Target, a DUF2267 domain-containing protein from Streptomycetaceae: MQHSQAPAAPGTTPALSYDRMLEQVRRNGAYATRERAEHAVTAVLSALGRRLTGEERVELAARLPREAAEILAAQIPQNTPMTGWAFVKDIADRTGAGLAITRWDVGSVLTVVARLAGPALLDRILTQLRPGYALLFGRAELLQAA

Starting design, a 69-residue minibinder: SREERERAVFERMAARLRAMKAEGFLKEAGDDVRELVRRLAARAREIAGEEDPGYAERMRRRLEEVVRA

The site was mostly helical, comprising target residues Arg26 to Ala32, Arg36, Trp85, Val88, Gly98 to Ser108 and Leu135. The binder met it with two helices and their connecting loop. All structures and effects here were computed, and none was confirmed by experiment. Changed residues are always the binder's, and the partners they touch are the target's.

The first mutant changed Arg16 to Phe, Glu35 to Arg and Arg39 to Glu. Arg16 had hydrogen-bonded to Asn28 and Ser108, lain against Trp104 and paired with Glu141; Glu35 had touched Ile101, and Arg39 sat near target Arg36. Predicted binding was greatly reduced. Phe16 met Trp104 and Gly107 but could not replace the polar bonds, a likely cost, and the other new residues found no steady partner.

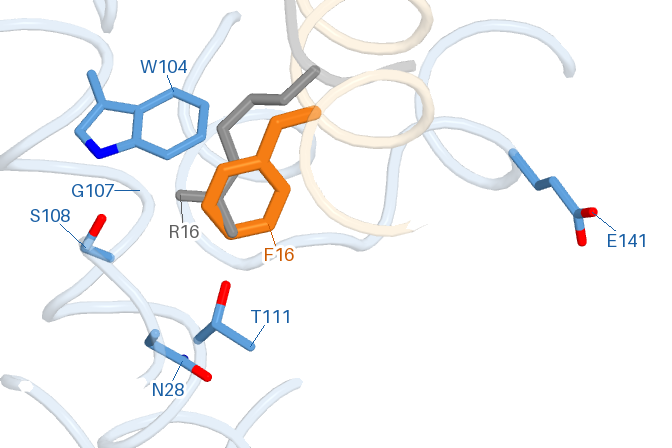
Arg16 to Phe near target Asn28, Trp104 and Ser108, with the old side chain gray, the new one orange and target residues blue. Here and below, any dashes link polar atoms that lie close in one sampled model; the discussion ignores those that don't recur across predictions.

Next came Leu17 to Tyr, Met20 to Glu and Val33 to Leu. Leu17 had rested on Trp104, Met20 on Ala100, Arg103 and Trp104, while Val33 grazed Ala100. The set was predicted to diminish binding sharply. The model could not place the binder reliably, perhaps because a charge had entered a largely nonpolar contact.

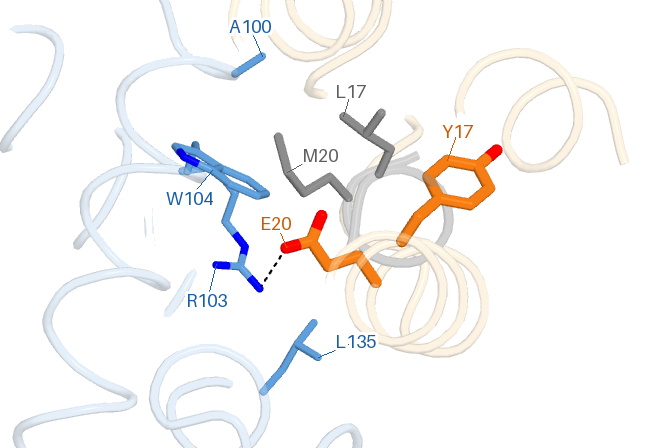
Met20 to Glu and Leu17 to Tyr beside target Ala100, Arg103 and Trp104.

Met13, which only brushed Ala30 and Trp104, went to Glu, along with Arg16 to Tyr and Leu40 to Val, both at positions against Trp104. Predicted binding was reduced. The binder shifted, and although Tyr16 and Val40 still reached Trp104, the arginine's polar bonds were gone, which may explain the decline.

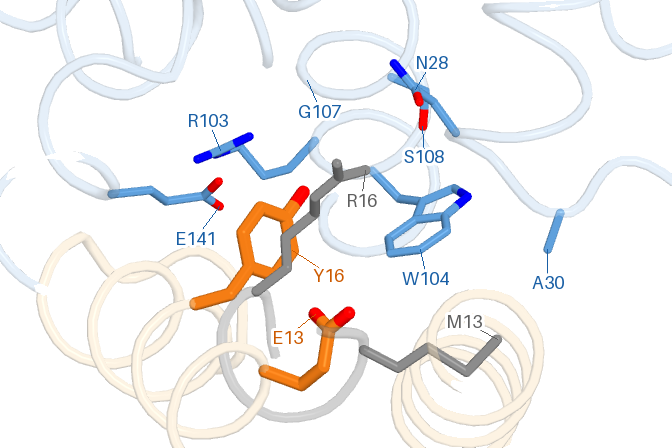
Arg16 to Tyr and Met13 to Glu near target Asn28, Ala30 and Trp104.

In the loop, Phe25 to Trp altered a ring nestled among Trp85, Val88, Leu99 and Arg103. This change was predicted to boost binding, and the mutant became the running best. Trp25 kept the same neighbors, so its larger ring probably filled the hydrophobic pocket more fully. Binder Arg16 also gained a hydrogen bond to the backbone of target Trp104.

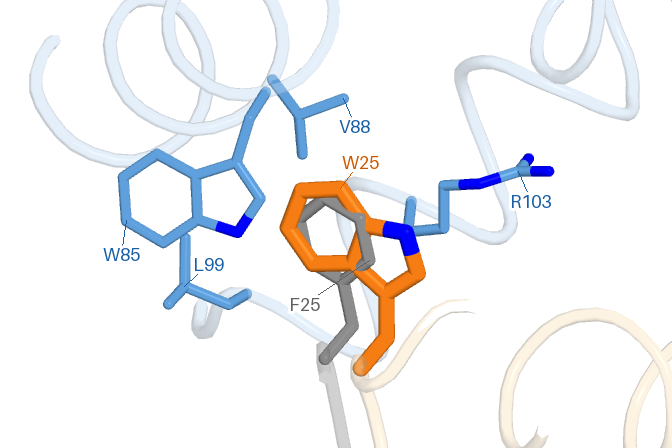
Phe25 to Trp among target Trp85, Val88, Leu99 and Arg103.

The following mutant combined Glu23 to Tyr, Glu35 to Phe and Arg39 to Phe. Glu23 had formed a salt bridge with Arg103 and touched Leu135; the other two lay by Ile101 and Arg36, respectively. Predicted binding fell far below the running best. The new rings touched Leu135, Ile101 and Tyr31, apparently too little to offset losing the salt bridge and binder Trp25's contact with Leu99.

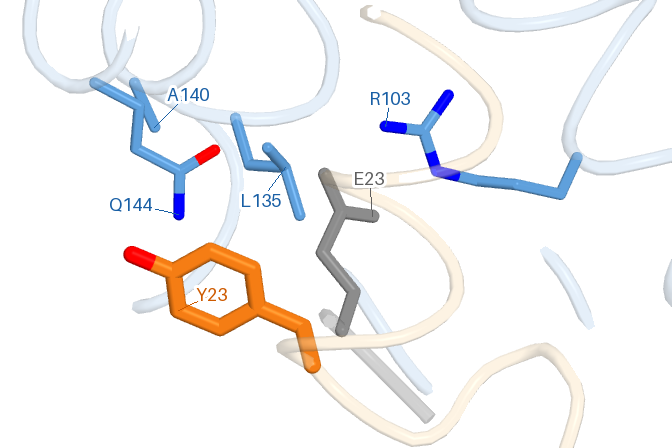
Glu23 to Tyr beside target Arg103 and Leu135.

Arg12 to His, Ala15 to Ser and Lys27 to Glu replaced residues with no steady target contact. Predicted binding was improved, and all three were carried forward. His12 lay against Asn28 and hydrogen-bonded to its backbone, while the others stayed free. That bond may have helped, but its share was not isolated.

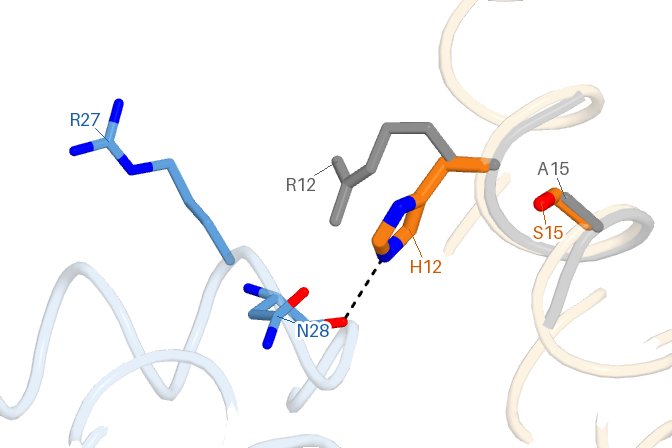
Arg12 to His and Ala15 to Ser near target Arg27 and Asn28.

His12 to Arg was then tried with Leu26 to Val and Glu46 to Gln. Histidine had held Asn28, whereas the other two just skimmed Ala100 and Ala32. Predicted binding was essentially unchanged, and the running best stood. The Asn28 contact vanished while binder Glu28 gained a salt bridge to target Lys89, so either the histidine mattered little or its loss was offset.

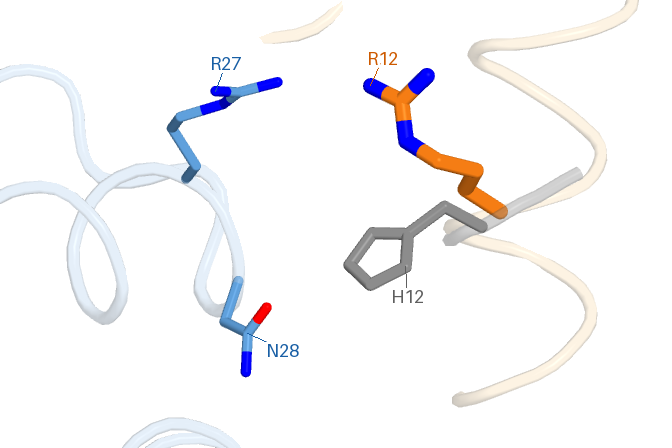
His12 to Arg beside target Arg27 and Asn28.

Arg16 to Glu, made alone, replaced a side chain that bonded to Ser108 and the backbones of Asn28 and Trp104. It was predicted to diminish binding severely. Glu16 retained only packing on Trp104. Arginine can donate hydrogen bonds to backbone carbonyls and a carboxylate cannot, which likely accounts for the loss.

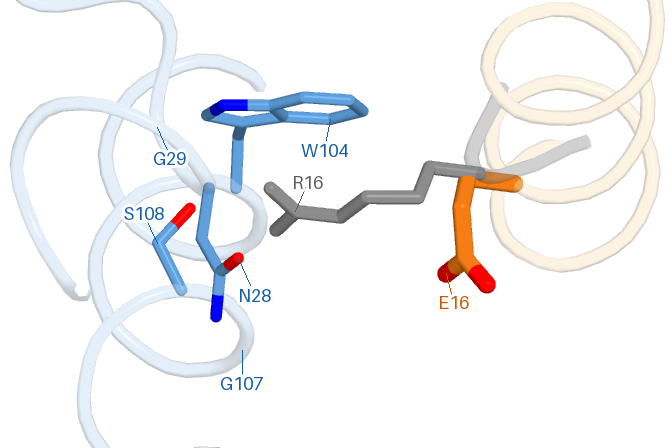
Arg16 to Glu near target Asn28, Trp104 and Ser108.

Trp25 to Lys changed the occupant of the pocket formed by Trp85, Val88, Leu99 and Arg103. Predicted binding dropped steeply. Lys25 reached only Trp85, the binder shifted, and its Asp32 let go of target Gly98 and Ala100. A slender cationic chain seemed a poor match for a greasy pocket bordered by arginine.

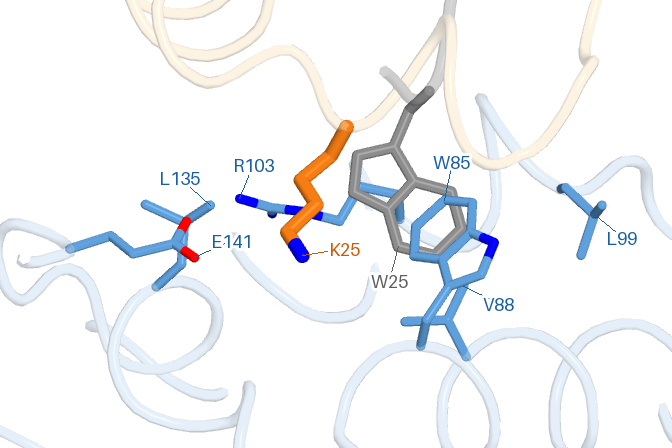
Trp25 to Lys among target Trp85, Val88, Leu99 and Arg103.

Another mutant carried Glu6 to Lys, Ala29 to Gly and Arg43 to Gln. Only Arg43 had steady contacts, touching Ala30 and Ala32 and bonding to the Tyr31 backbone, close to target Arg26. Together they were predicted to boost binding, giving a new running best. Gln43 bonded to the Ala30 backbone and lay against Tyr31 and Ala32, and binder Met13 settled onto Ala30 and Trp104. Relief of repulsion from Arg26 was a plausible reason, though the glutamine was not tested alone.

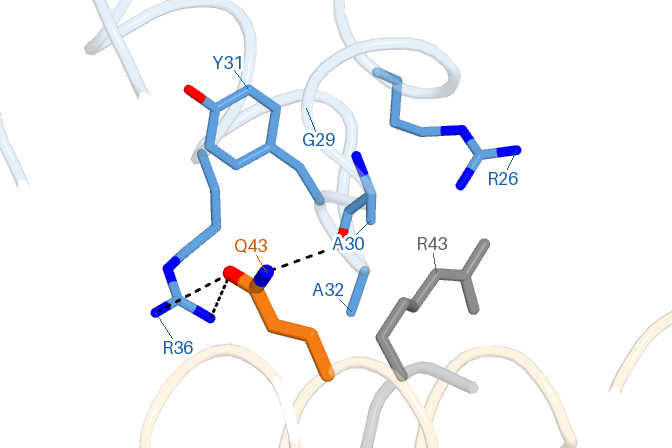
Arg43 to Gln near target Arg26, Ala30, Tyr31 and Ala32.

Arg39 to Asn, Gln43 to Met and Glu46 to Trp followed. Arg39 by now paired with Asp105, Gln43 held the Ala30 backbone, and Glu46 touched Ala32. Predicted binding was much reduced. Met43 still covered the target loop but lacked the hydrogen bond, Asn39 had no steady partner, and Trp46 scarcely reached Arg26. Lost polar contacts may have contributed.

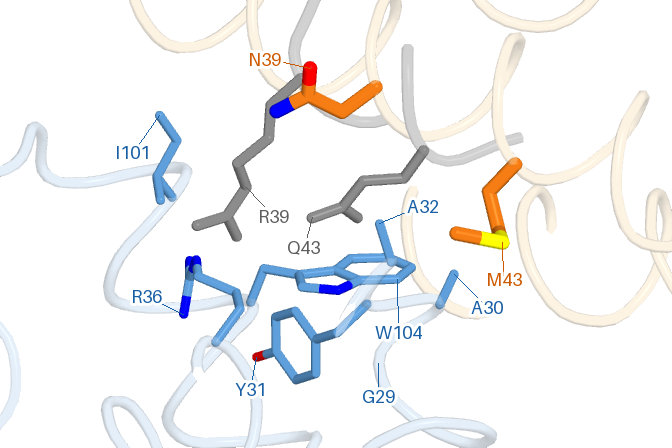
Gln43 to Met and Arg39 to Asn near target Ala30, Tyr31 and Arg36.

Arg39 to Tyr was combined with Val33 to Thr and Gly49 to Glu. Arg39 had bridged to Asp105 despite nearby Arg36, Val33 grazed Ala100, and Gly49 had no steady partner. Predicted binding held about level, so none was kept. Tyr39 hydrogen-bonded to Arg36 and touched Ile101, perhaps compensating for the lost salt bridge and binder Asp32's lost backbone bonds.

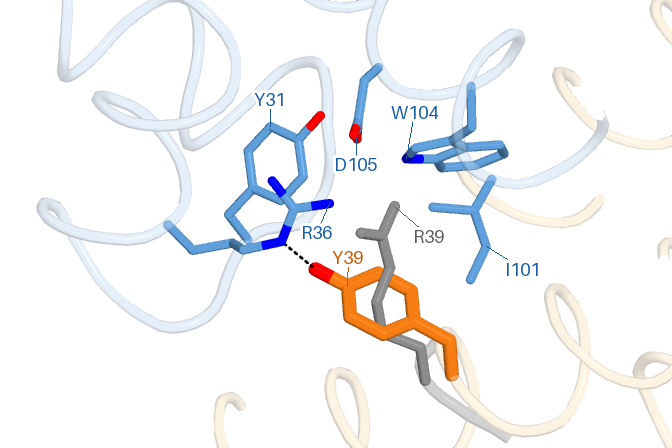
Arg39 to Tyr among target Arg36, Ile101 and Asp105.

Arg16 to Tyr, Arg39 to Glu and Gln43 to Glu replaced the partners of Asn28 and Ser108, of Asp105, and of Ala30, respectively. The combination was predicted to diminish binding greatly. The binder moved, leaving all three with only glancing contacts elsewhere, probably because several polar anchors went at once.

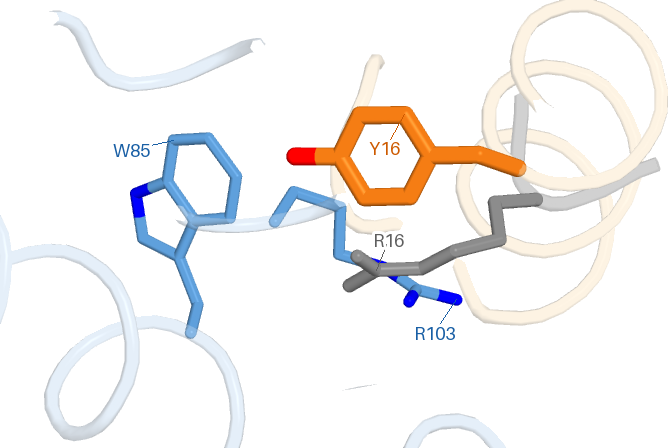
Arg16 to Tyr near target Trp85 and Arg103, with the old binder laid onto the new pose.

The next set was His12 to Asn, Met13 to Leu and Gln43 to Ile. His12 and Gln43 had bonded to the backbones of Asn28 and Ala30, and Met13 had spanned Ala30 and Trp104. Predicted binding was reduced. Both bonds disappeared and Leu13 kept only Trp104. Ile43 still touched Ala30 and Ala32, hinting that packing alone served this loop less well.

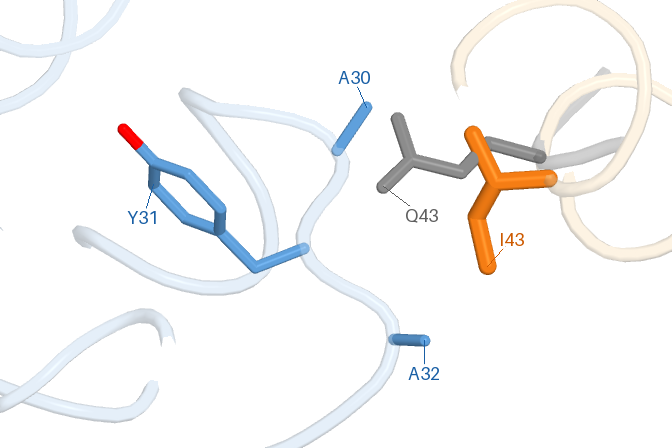
Gln43 to Ile by target Ala30, Tyr31 and Ala32, with the old binder laid onto the new pose.

Arg16 to Met and Met20 to Glu, both at positions against Trp104, came with Val33 to Met at the edge of Ala100. Predicted binding was drastically reduced. No dependable arrangement emerged, so contacts could not explain the result, though the earlier mutant with Glu20 had behaved likewise.

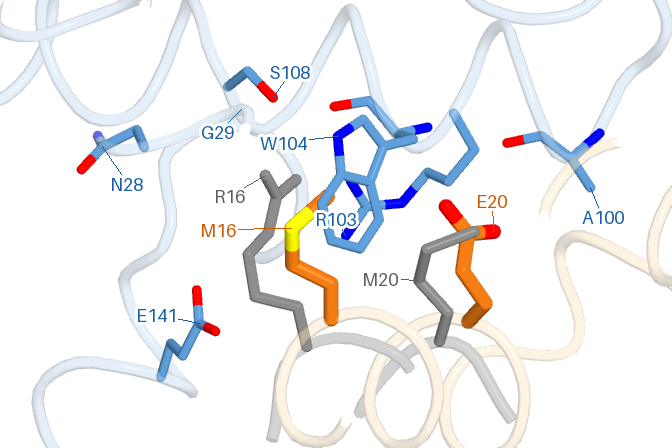
Arg16 to Met and Met20 to Glu near target Arg103 and Trp104, with the mutant laid onto the earlier design's pose.

Met13 to Gln, Leu26 to Arg and Leu40 to Ala were made together. Met13 and Leu40 had both leaned on Trp104, and Leu26 had brushed Ala100. These changes were predicted to diminish binding strongly. Gln13 stayed on Trp104 but lost Ala30, Arg26 of the binder had no steady partner, and Ala40 fell short of Trp104. Thinner hydrophobic cover of that ring was a likely cause.

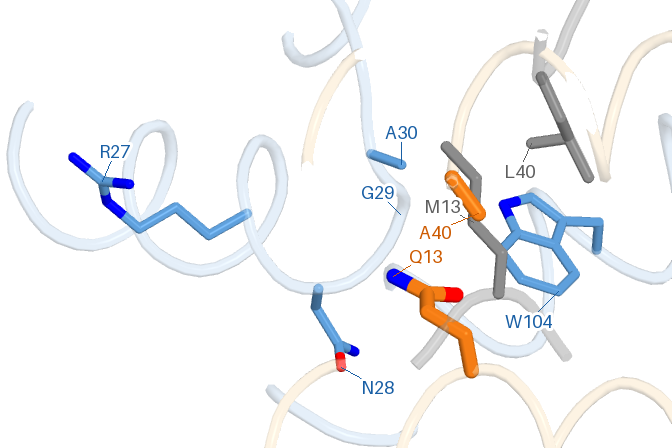
Met13 to Gln and Leu40 to Ala near target Ala30 and Trp104.

Arg16 to Lys accompanied Gln43 to Trp and Glu46 to Gln. Arg16 had linked Asn28, Trp104 and Ser108, while the other two lay along the Ala30 to Ala32 loop. Predicted binding declined. Lys16 bonded to Asn28 but not to Ser108 or the Trp104 backbone, and Trp43 touched Arg27 and Ala30 without a hydrogen bond. Positive charge alone seemed not to reproduce arginine's network.

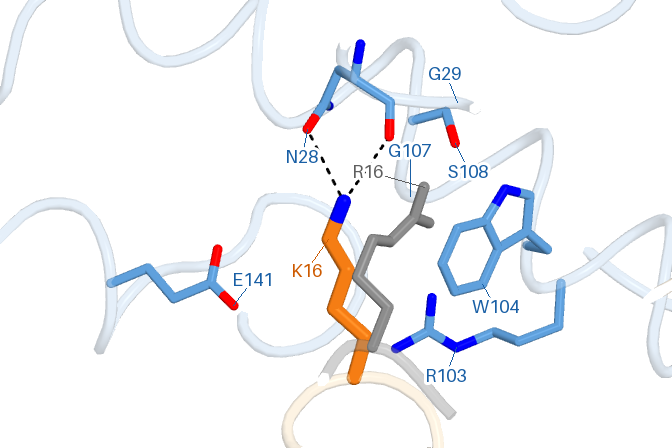
Arg16 to Lys near target Asn28, Trp104 and Ser108.

Arg16 to Ile and Leu40 to Trp altered residues on Trp104, and Gly24 to Thr altered a loop residue without steady contacts. Predicted binding was far lower. The binder's placement was uncertain, so lost hydrogen bonds, crowding and loop strain remained only possible reasons.

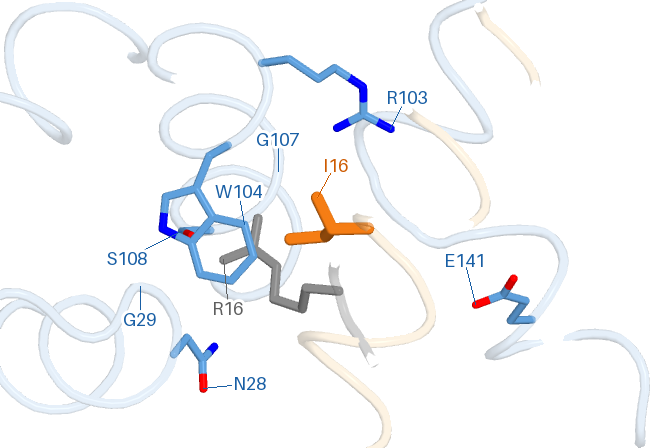
Arg16 to Ile near target Asn28, Trp104 and Ser108.

The best design overall carried Glu6 to Lys, Arg12 to His, Ala15 to Ser, Phe25 to Trp, Lys27 to Glu, Ala29 to Gly and Arg43 to Gln. Its predicted binding was greatly improved over the start, with a confidently modelled interface.

Its sequence: SREERKRAVFEHMASRLRAMKAEGWLEEGGDDVRELVRRLAAQAREIAGEEDPGYAERMRRRLEEVVRA

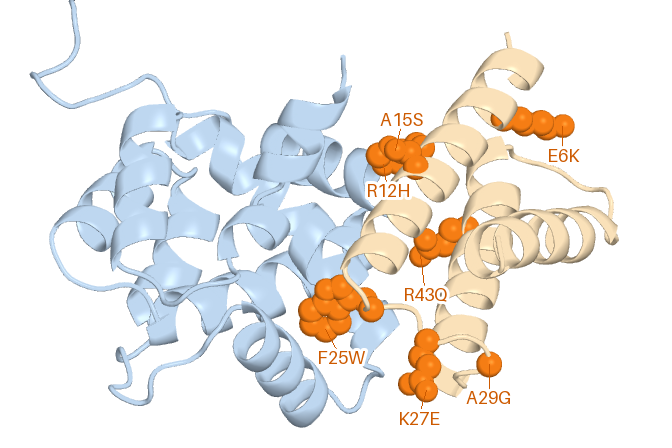
The final complex, with the target pale blue, the binder pale orange and side chains that differ from the start as orange spheres.

The predictions most clearly favored a large aromatic at binder position 25, with Trp preferred in the target's Trp85, Val88 and Leu99 pocket, and Arg at 16 to bond with target Asn28, Trp104 and Ser108. Evidence from combined changes also favored nonpolar binder residues at 13, 17, 20 and 40 around target Trp104, Glu23 opposite target Arg103, and a neutral hydrogen-bonding Gln43 at the target's Ala30 loop. Binder Asp32 and Leu36 held the target's Gly98 to Ile101 stretch but were never varied, while positions 12 and 39 appeared to allow some alternatives. The predictions argued against replacing Arg16, putting Lys at 25 or Glu at 20, shrinking Leu40, and trading polar anchors for hydrophobic bulk.